Our target was a bacterial transcriptional accessory protein, or possibly one domain of it.

Target sequence: MAFPLDPRDKIETFEFDPRVKTPEDLVTGMELPGIVTNITNFGAFVDIGVHQDGLVHISQLAYRFVKDPNEVVKLHQHVRVKVLEVDRRRHRISLTMKF

Starting minibinder: PRELRRARRLLRRMLAEAEDPEERRMLRRAIRRVRRMIRRAEREGEGPGRERRRRFYLRLLMAVSTGSDLVAEGMDPLVFAANILNMMQ

This is the structural model for those sequences.
Amino acid sequence: MAFPLDPRDKIETFEFDPRVKTPEDLVTGMELPGIVTNITNFGAFVDIGVHQDGLVHISQLAYRFVKDPNEVVKLHQHVRVKVLEVDRRRHRISLTMKF
Amino acid sequence: PRELRRARRLLRRMLAEAEDPEERRMLRRAIRRVRRMIRRAEREGEGPGRERRRRFYLRLLMAVSTGSDLVAEGMDPLVFAANILNMMQ
């Protein structure tokens, strides 16, 4: 008798990092979980749970040349990112996946 | 909404400097869509979904701002305009 595989064995839950709730909580070098919210030819937008998306510039997606960000990430994908810079005046959160 | 007006201002600046007819057509289309979003946002005010809309407006502004810098550095402006239009679908 063979038991069917439990589909929950492959399910990964997603939770934002509880250390951060707003952009003011971010510190350069923080490693955070995120969800890809938009992909453009110049990078991927990622929700990291601070009420403002960050951007992973295309040069920060991988340690190789990336011509099309869709080769590296997909919409709604769970990713890990590191904070490079927070510019509150310009409302920019710069992220990287190269670490 | 403040974020959308800033994005529109950047797009208008790009249009003022654009010479290629296709680039101009795409930029005008993008500006028109942003204008419609501004009018809709003003009618909806502070109602439900305000936070979700604000996050999208910020994302659009960040994309226009970053993309305009990249176009100035040599990115194809038609690629930029297509990406912005696609975000507003």
């Amino acid at each position: 008798m063979a038991f069917p595989l439990d589909p929950r064995d492959k399910i990964e839950t997603f939770e934002f990092d509880p250390r951060v709730k707003t952009p003011e909580d971010l510190v350069t070098g923080m490693e955070l979980p995120g969800i890809v919210t938009n992909i453009t030819n110049f990078g991927a937008f990622v929700d990291i749970g601070v009420h403002q998306d960050g951007l992973v510039h295309i040069s920060q997606l991988a340690y190789r040349f990336v011509k099309d960000p869709n080769e590296v990430v997909k919409l709604h994908q769970h990713v890990r990112v590191k904070v490079l810079e927070v510019d509150r005046r310009r409302h920019r959160i710069s992220l990287t996946m190269k670490f | 909404p403040r974020e959308l007006r800033r994005a529109r201002r950047l797009l208008r600046r790009m249009l003022a400097e654009a010479e290629d007819p296709e680039e101009r057509r795409m930029l005008r289309r993008a500006i028109r869509r942003v204008r419609r979003m501004i009018r809709r946002a003003e009618r909806e005010g502070e109602g439900p979904g305000r936070e979700r809309r604000r996050r999208f407006y910020l994302r659009l502004l960040m994309a226009v701002s970053t993309g305009s810098d990249l176009v100035a550095e040599g990115m194809d402006p038609l690629v930029f305009a297509a990406n912005i239009l696609n975000m507003m679908q």

Every structure and binding outcome here came from computational prediction, and none was measured.

We began with p.Met62Phe, and for this variant predicted binding improved. On the binder's third helix, Met62 had rested against the target's Phe45, Asp53 and Arg92. The ring kept Phe45 and Arg92 and traded Asp53 for Gly54, Leu55 and Ile93, plausibly filling this largely nonpolar patch better. Binder Arg59 also gained a hydrogen bond to target Thr37, while binder Thr66 left Leu55. We carried Phe62 forward.

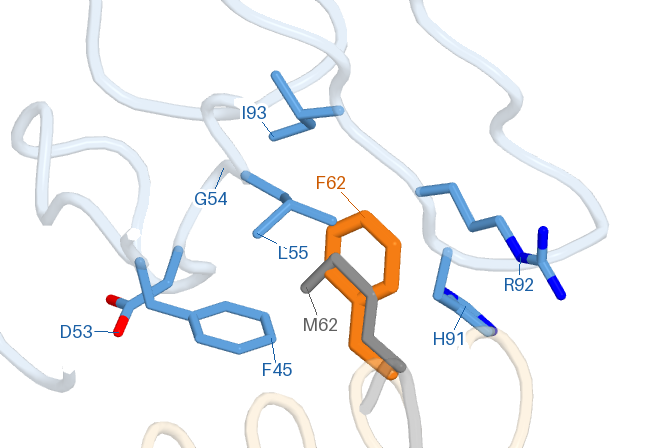
Here is p.Met62Phe near target Phe45, Leu55 and Ile93, with the old side chain gray, the new one orange and target residues blue. In every panel, a dashed line is a polar contact in that particular model; the text goes by what most predictions agree on, which may be fewer bonds.

The next trial paired p.Arg59Lys with p.Phe62Arg, and this variant was predicted to bind far less tightly than the best design so far. No reliable binding arrangement emerged. Binder Arg59 had hydrogen-bonded to target Thr37 and Asn38 and formed a salt bridge with Asp53. Lysine keeps the charge but offers fewer hydrogen-bonding directions, while Arg62 would bring positive charge beside the target's Arg92. Either could have been responsible.

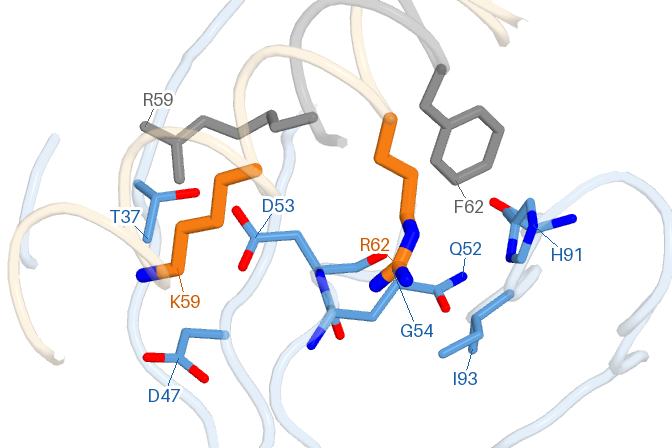
The p.Arg59Lys and p.Phe62Arg variant is overlaid on the earlier pose, near target Thr37, Asp53 and Ile93.

On the fourth helix, p.Asn83Tyr amounted to a large predicted setback. Asn83 had lain against target Thr40 and Asn41, hydrogen-bonding to both the backbone and side chain of Asn41. Tyrosine kept Thr40 and bonded to Asn38 instead, and binder Arg6 reached target His91. Those gains apparently could not replace the compact amide's fit to the Asn41 loop.

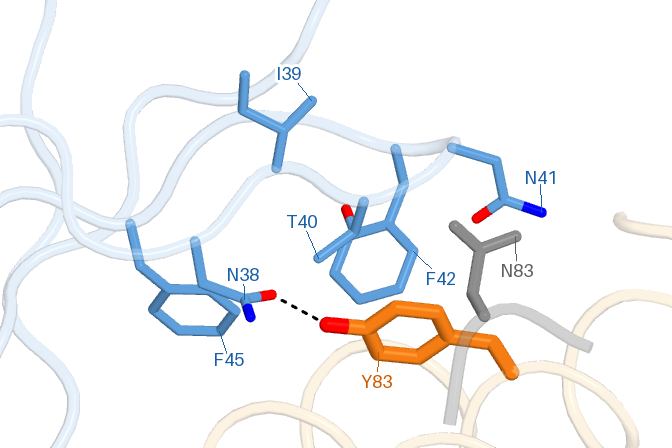
This view shows p.Asn83Tyr with target Asn38, Thr40 and Asn41.

With p.Asp69Trp, modelled binding was greatly diminished. Asp69, on the third helix, had formed a salt bridge with target Arg92; with tryptophan there, the complex could not be placed with confidence. A bulky, neutral ring was probably a poor partner for this positively charged spot.

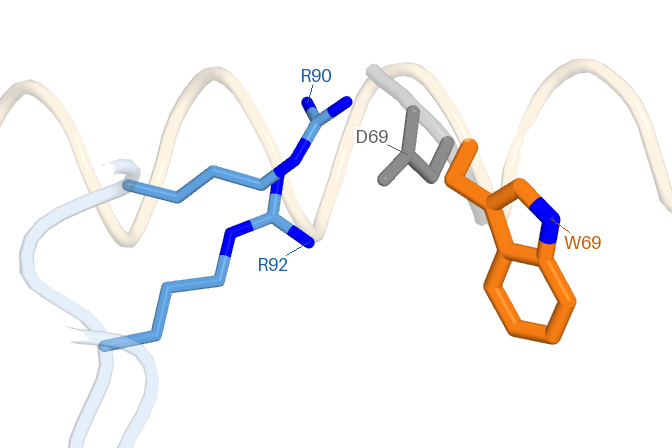
Here p.Asp69Trp appears beside target Arg90 and Arg92.

Predicted affinity following p.Leu58Ala turned out much lower. Leu58, also on the third helix, had leaned on target Gln52 and His91, whereas alanine held no lasting contact. Binder Glu51 lost its packing against target His51 too. Leucine's reach seemed to help seat this stretch of helix.

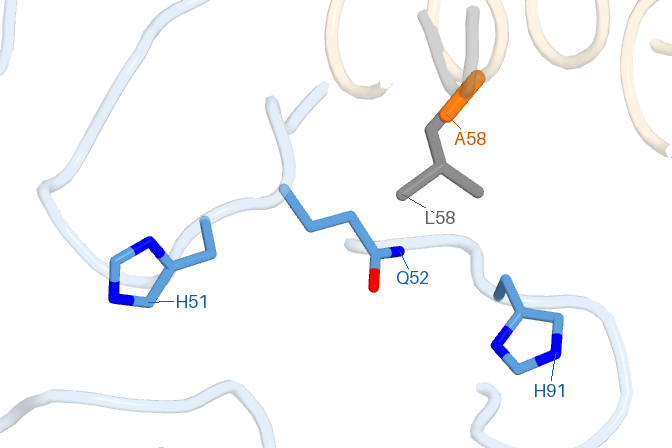
We see p.Leu58Ala with target His51, Gln52 and His91.

For the variant combining p.Val79Leu and p.Asn83Phe, predicted binding deteriorated sharply. Binder Val79 had sat against target Asn41, which leucine only grazed. Phe83 still touched Thr40 and Asn41, but its ring could not make the amide's hydrogen bonds. That echoed the tyrosine result, although we could not separate the two substitutions.

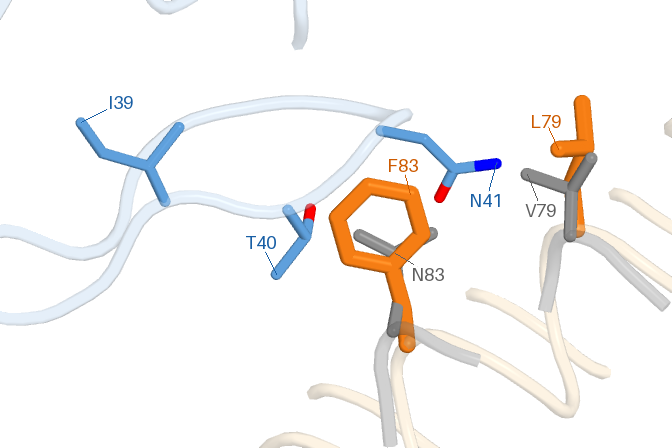
The pair p.Val79Leu and p.Asn83Phe is shown by target Thr40 and Asn41.

The variant carrying p.Arg55Tyr and p.Arg59Leu was expected to bind much more weakly than the best design so far, and it gave no trustworthy pose. On the third helix, Arg55 had formed salt bridges with target Asp47 and Asp53, and Arg59 with Asp53. Replacing both with more hydrophobic side chains may have left those acids poorly partnered, though neither change was isolated.

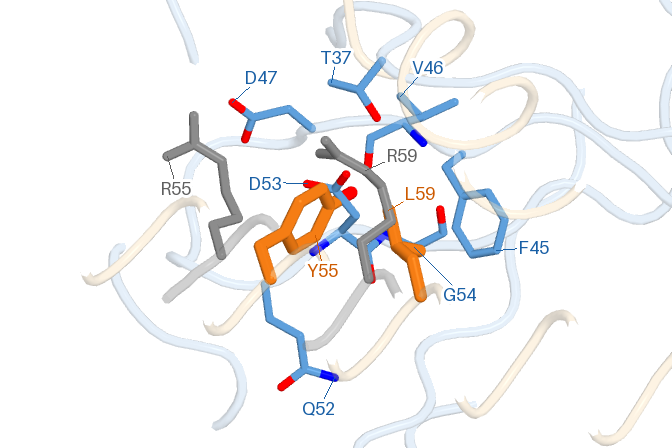
The p.Arg55Tyr and p.Arg59Leu variant is superimposed on the earlier pose, near target Asp47 and Asp53.

Together, p.Asp69Glu and p.Asn83Glu came out as a roughly neutral change in the prediction. The longer Glu69 kept the salt bridge to target Arg92 and added Arg90. Glu83 retained the packing and the side-chain hydrogen bond to Asn41 but lost the backbone one, and binder Arg59 let go of target Asn38. Gains and losses may have cancelled, and we kept Asp69 and Asn83.

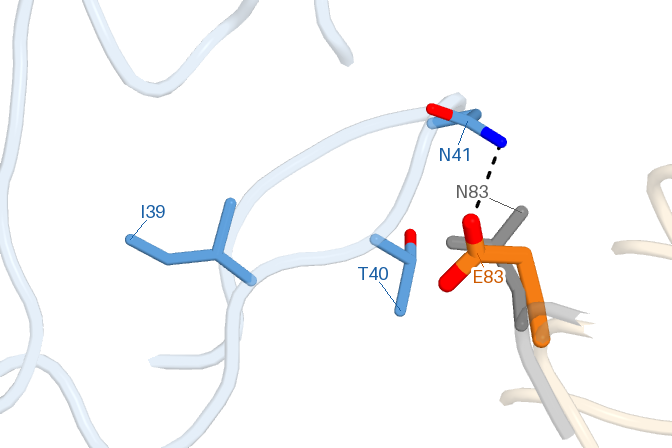
This close-up shows p.Asn83Glu with target Ile39, Thr40 and Asn41.

With p.Ala63Pro, computed binding was severely reduced. Binder Ala63 had nestled against target Phe45, and the proline variant found no dependable placement. Proline lacks the backbone hydrogen that a helix needs, so it probably distorted the third helix in the middle of its binding face.

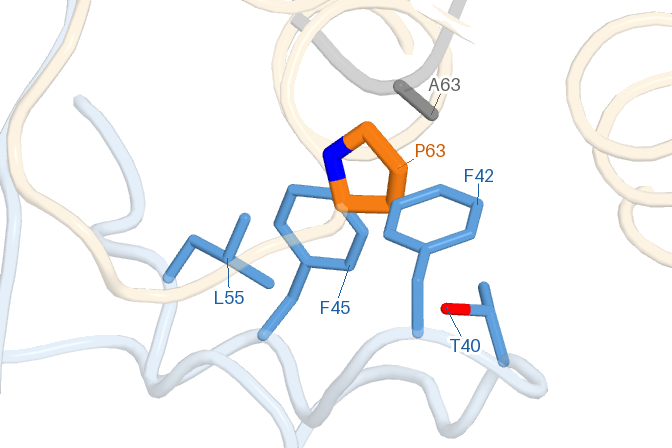
The p.Ala63Pro variant is laid over the earlier pose, beside target Phe42 and Phe45.

Affinity following p.Leu58Gln was predicted to be far lower. Glutamine merely brushed target His51 and Gln52 and gave up leucine's contact with His91. Taken with alanine, this suggested that binder position 58 needed nonpolar bulk, and that length alone would not do.

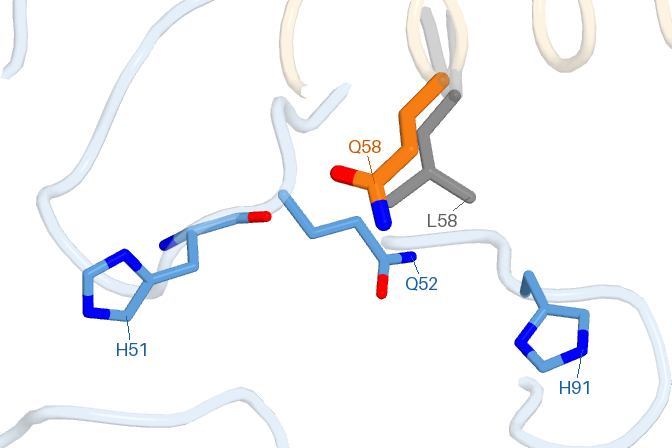
Here is p.Leu58Gln among target His51, Gln52 and His91.

For the p.Phe62Asn variant, predicted binding stayed about the same. Of the ring's target partners, asparagine kept only Phe45. However, binder Thr66 regained Leu55, and binder Ser65 added a backbone hydrogen bond with Arg92. These neighbours may have compensated, so the ring was apparently not indispensable. We nevertheless retained Phe62.

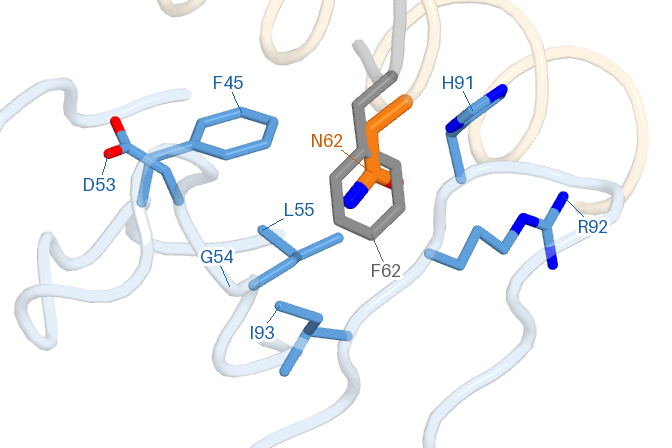
We see p.Phe62Asn with target Phe45, Leu55, Arg92 and Ile93.

On the first helix, the p.Arg6Ser variant was modelled as binding about as tightly as the best design so far. Arg6 had only skimmed target His91, and serine made no persistent contact, so there was presumably little to lose. Arg6 stayed.

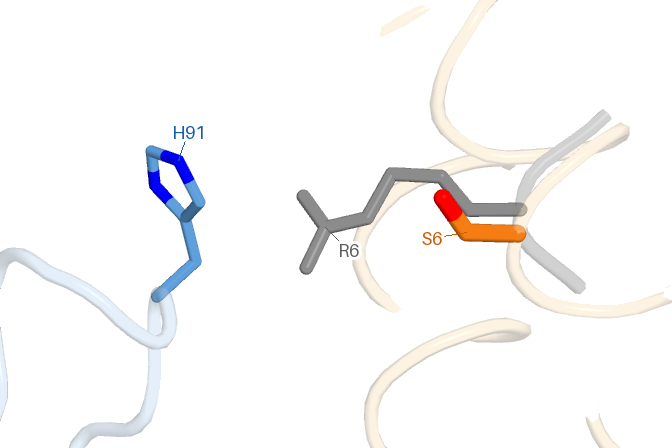
This view places p.Arg6Ser alongside target His91.

The substitution p.Ala63Val proved a major setback in the prediction. Valine kept target Phe45 and added Phe42, yet binder Arg59 lost its hydrogen bonds to Thr37 and Asn38. A branched side chain, less suited to helices, may have nudged the binder out of position. Like proline, it argued for leaving alanine here.

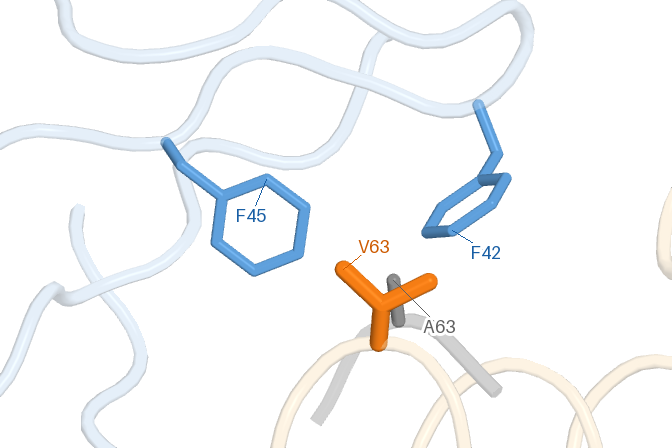
Here p.Ala63Val is drawn with target Phe42 and Phe45.

With p.Ser65Asp and p.Thr66Ile together, predicted binding was enhanced. On the third helix, Ser65 had hydrogen-bonded to target Arg92, and aspartate now formed salt bridges with Arg90 and Arg92. Isoleucine extended threonine's contact with Phe42 to Leu55 and Arg92. Charge pairing and nonpolar packing could each have helped, and we carried both substitutions forward.

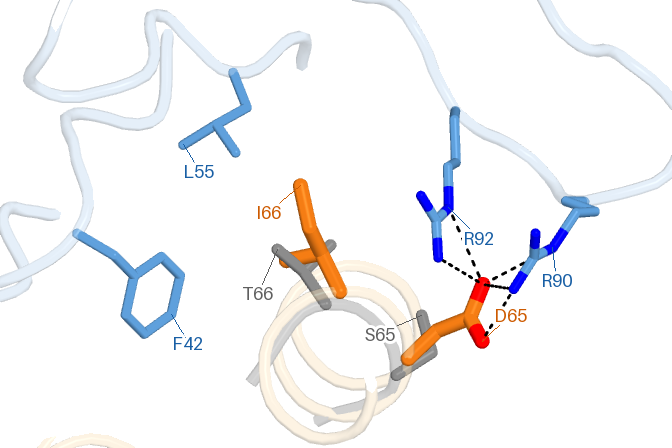
The pair p.Ser65Asp and p.Thr66Ile is shown with target Phe42, Leu55, Arg90 and Arg92.

Computed affinity following p.Arg55Gln turned out higher. Glutamine replaced arginine's salt bridges to target Asp47 and Asp53 with hydrogen bonds, stayed against His51 and added Gln52. The contacts alone did not explain the gain, but they suggested that a neutral polar partner could satisfy these acids. Gln55 joined the best design so far.

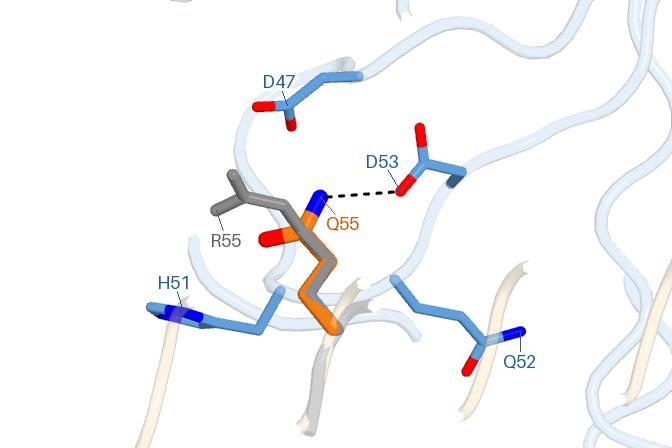
We see p.Arg55Gln among target Asp47, His51, Gln52 and Asp53.

On this background we revisited p.Asn83Tyr, and predicted binding deteriorated greatly. Tyrosine touched only target Thr40, abandoning Asn41. Although binder Arg54 gained a hydrogen bond to the backbone of target His51, Gln55 lost its bonds to both aspartates. The ring seemed to unsettle even distant parts of the interface, and we kept Asn83.

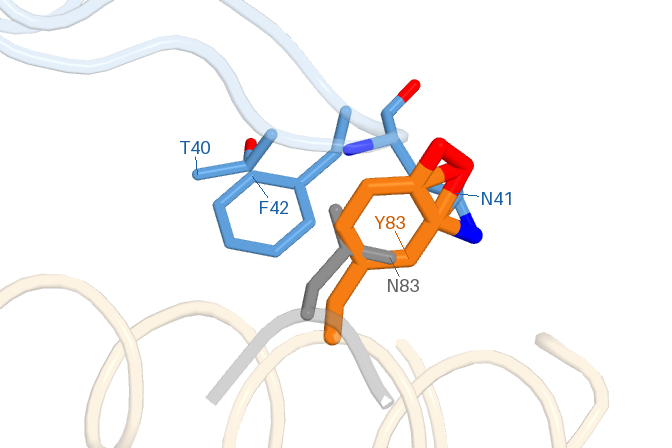
This close-up shows p.Asn83Tyr by target Thr40, Asn41 and Phe42.

The overall best design therefore carried p.Arg55Gln, p.Met62Phe, p.Ser65Asp and p.Thr66Ile. It was predicted to bind far better than the starting design, with a confidently modelled interface.

Final sequence: PRELRRARRLLRRMLAEAEDPEERRMLRRAIRRVRRMIRRAEREGEGPGRERRRQFYLRLLFAVDIGSDLVAEGMDPLVFAANILNMMQ

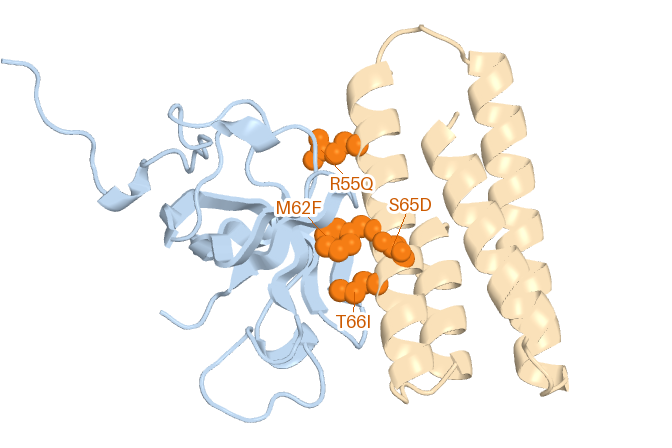
The whole final complex shows the target in pale blue and the binder in pale orange, with side chains that differ from the start as orange spheres.

So what did this target want? The predictions favored a third helix that matched each patch it crossed. Near the target's Asp47 and Asp53, that meant hydrogen-bond donors: glutamine at binder position 55 and arginine at 59, which also reached Thr37 and Asn38. Leucine at 58 supplied nonpolar bulk against His91. Over Phe42, Phe45 and Leu55, the favored set was a small alanine at 63, isoleucine at 66 and phenylalanine at 62, where asparagine was also tolerated. Acidic side chains at 65 and 69 answered the target's Arg90 and Arg92. On the fourth helix, a polar residue at 83, asparagine in the best design, held Asn41.

The predictions disfavored aromatic rings at binder positions 69 and 83, alanine or glutamine at 58, and proline or valine at 63. They also argued against the paired replacements that removed Arg59, although its own share in those losses remained unresolved.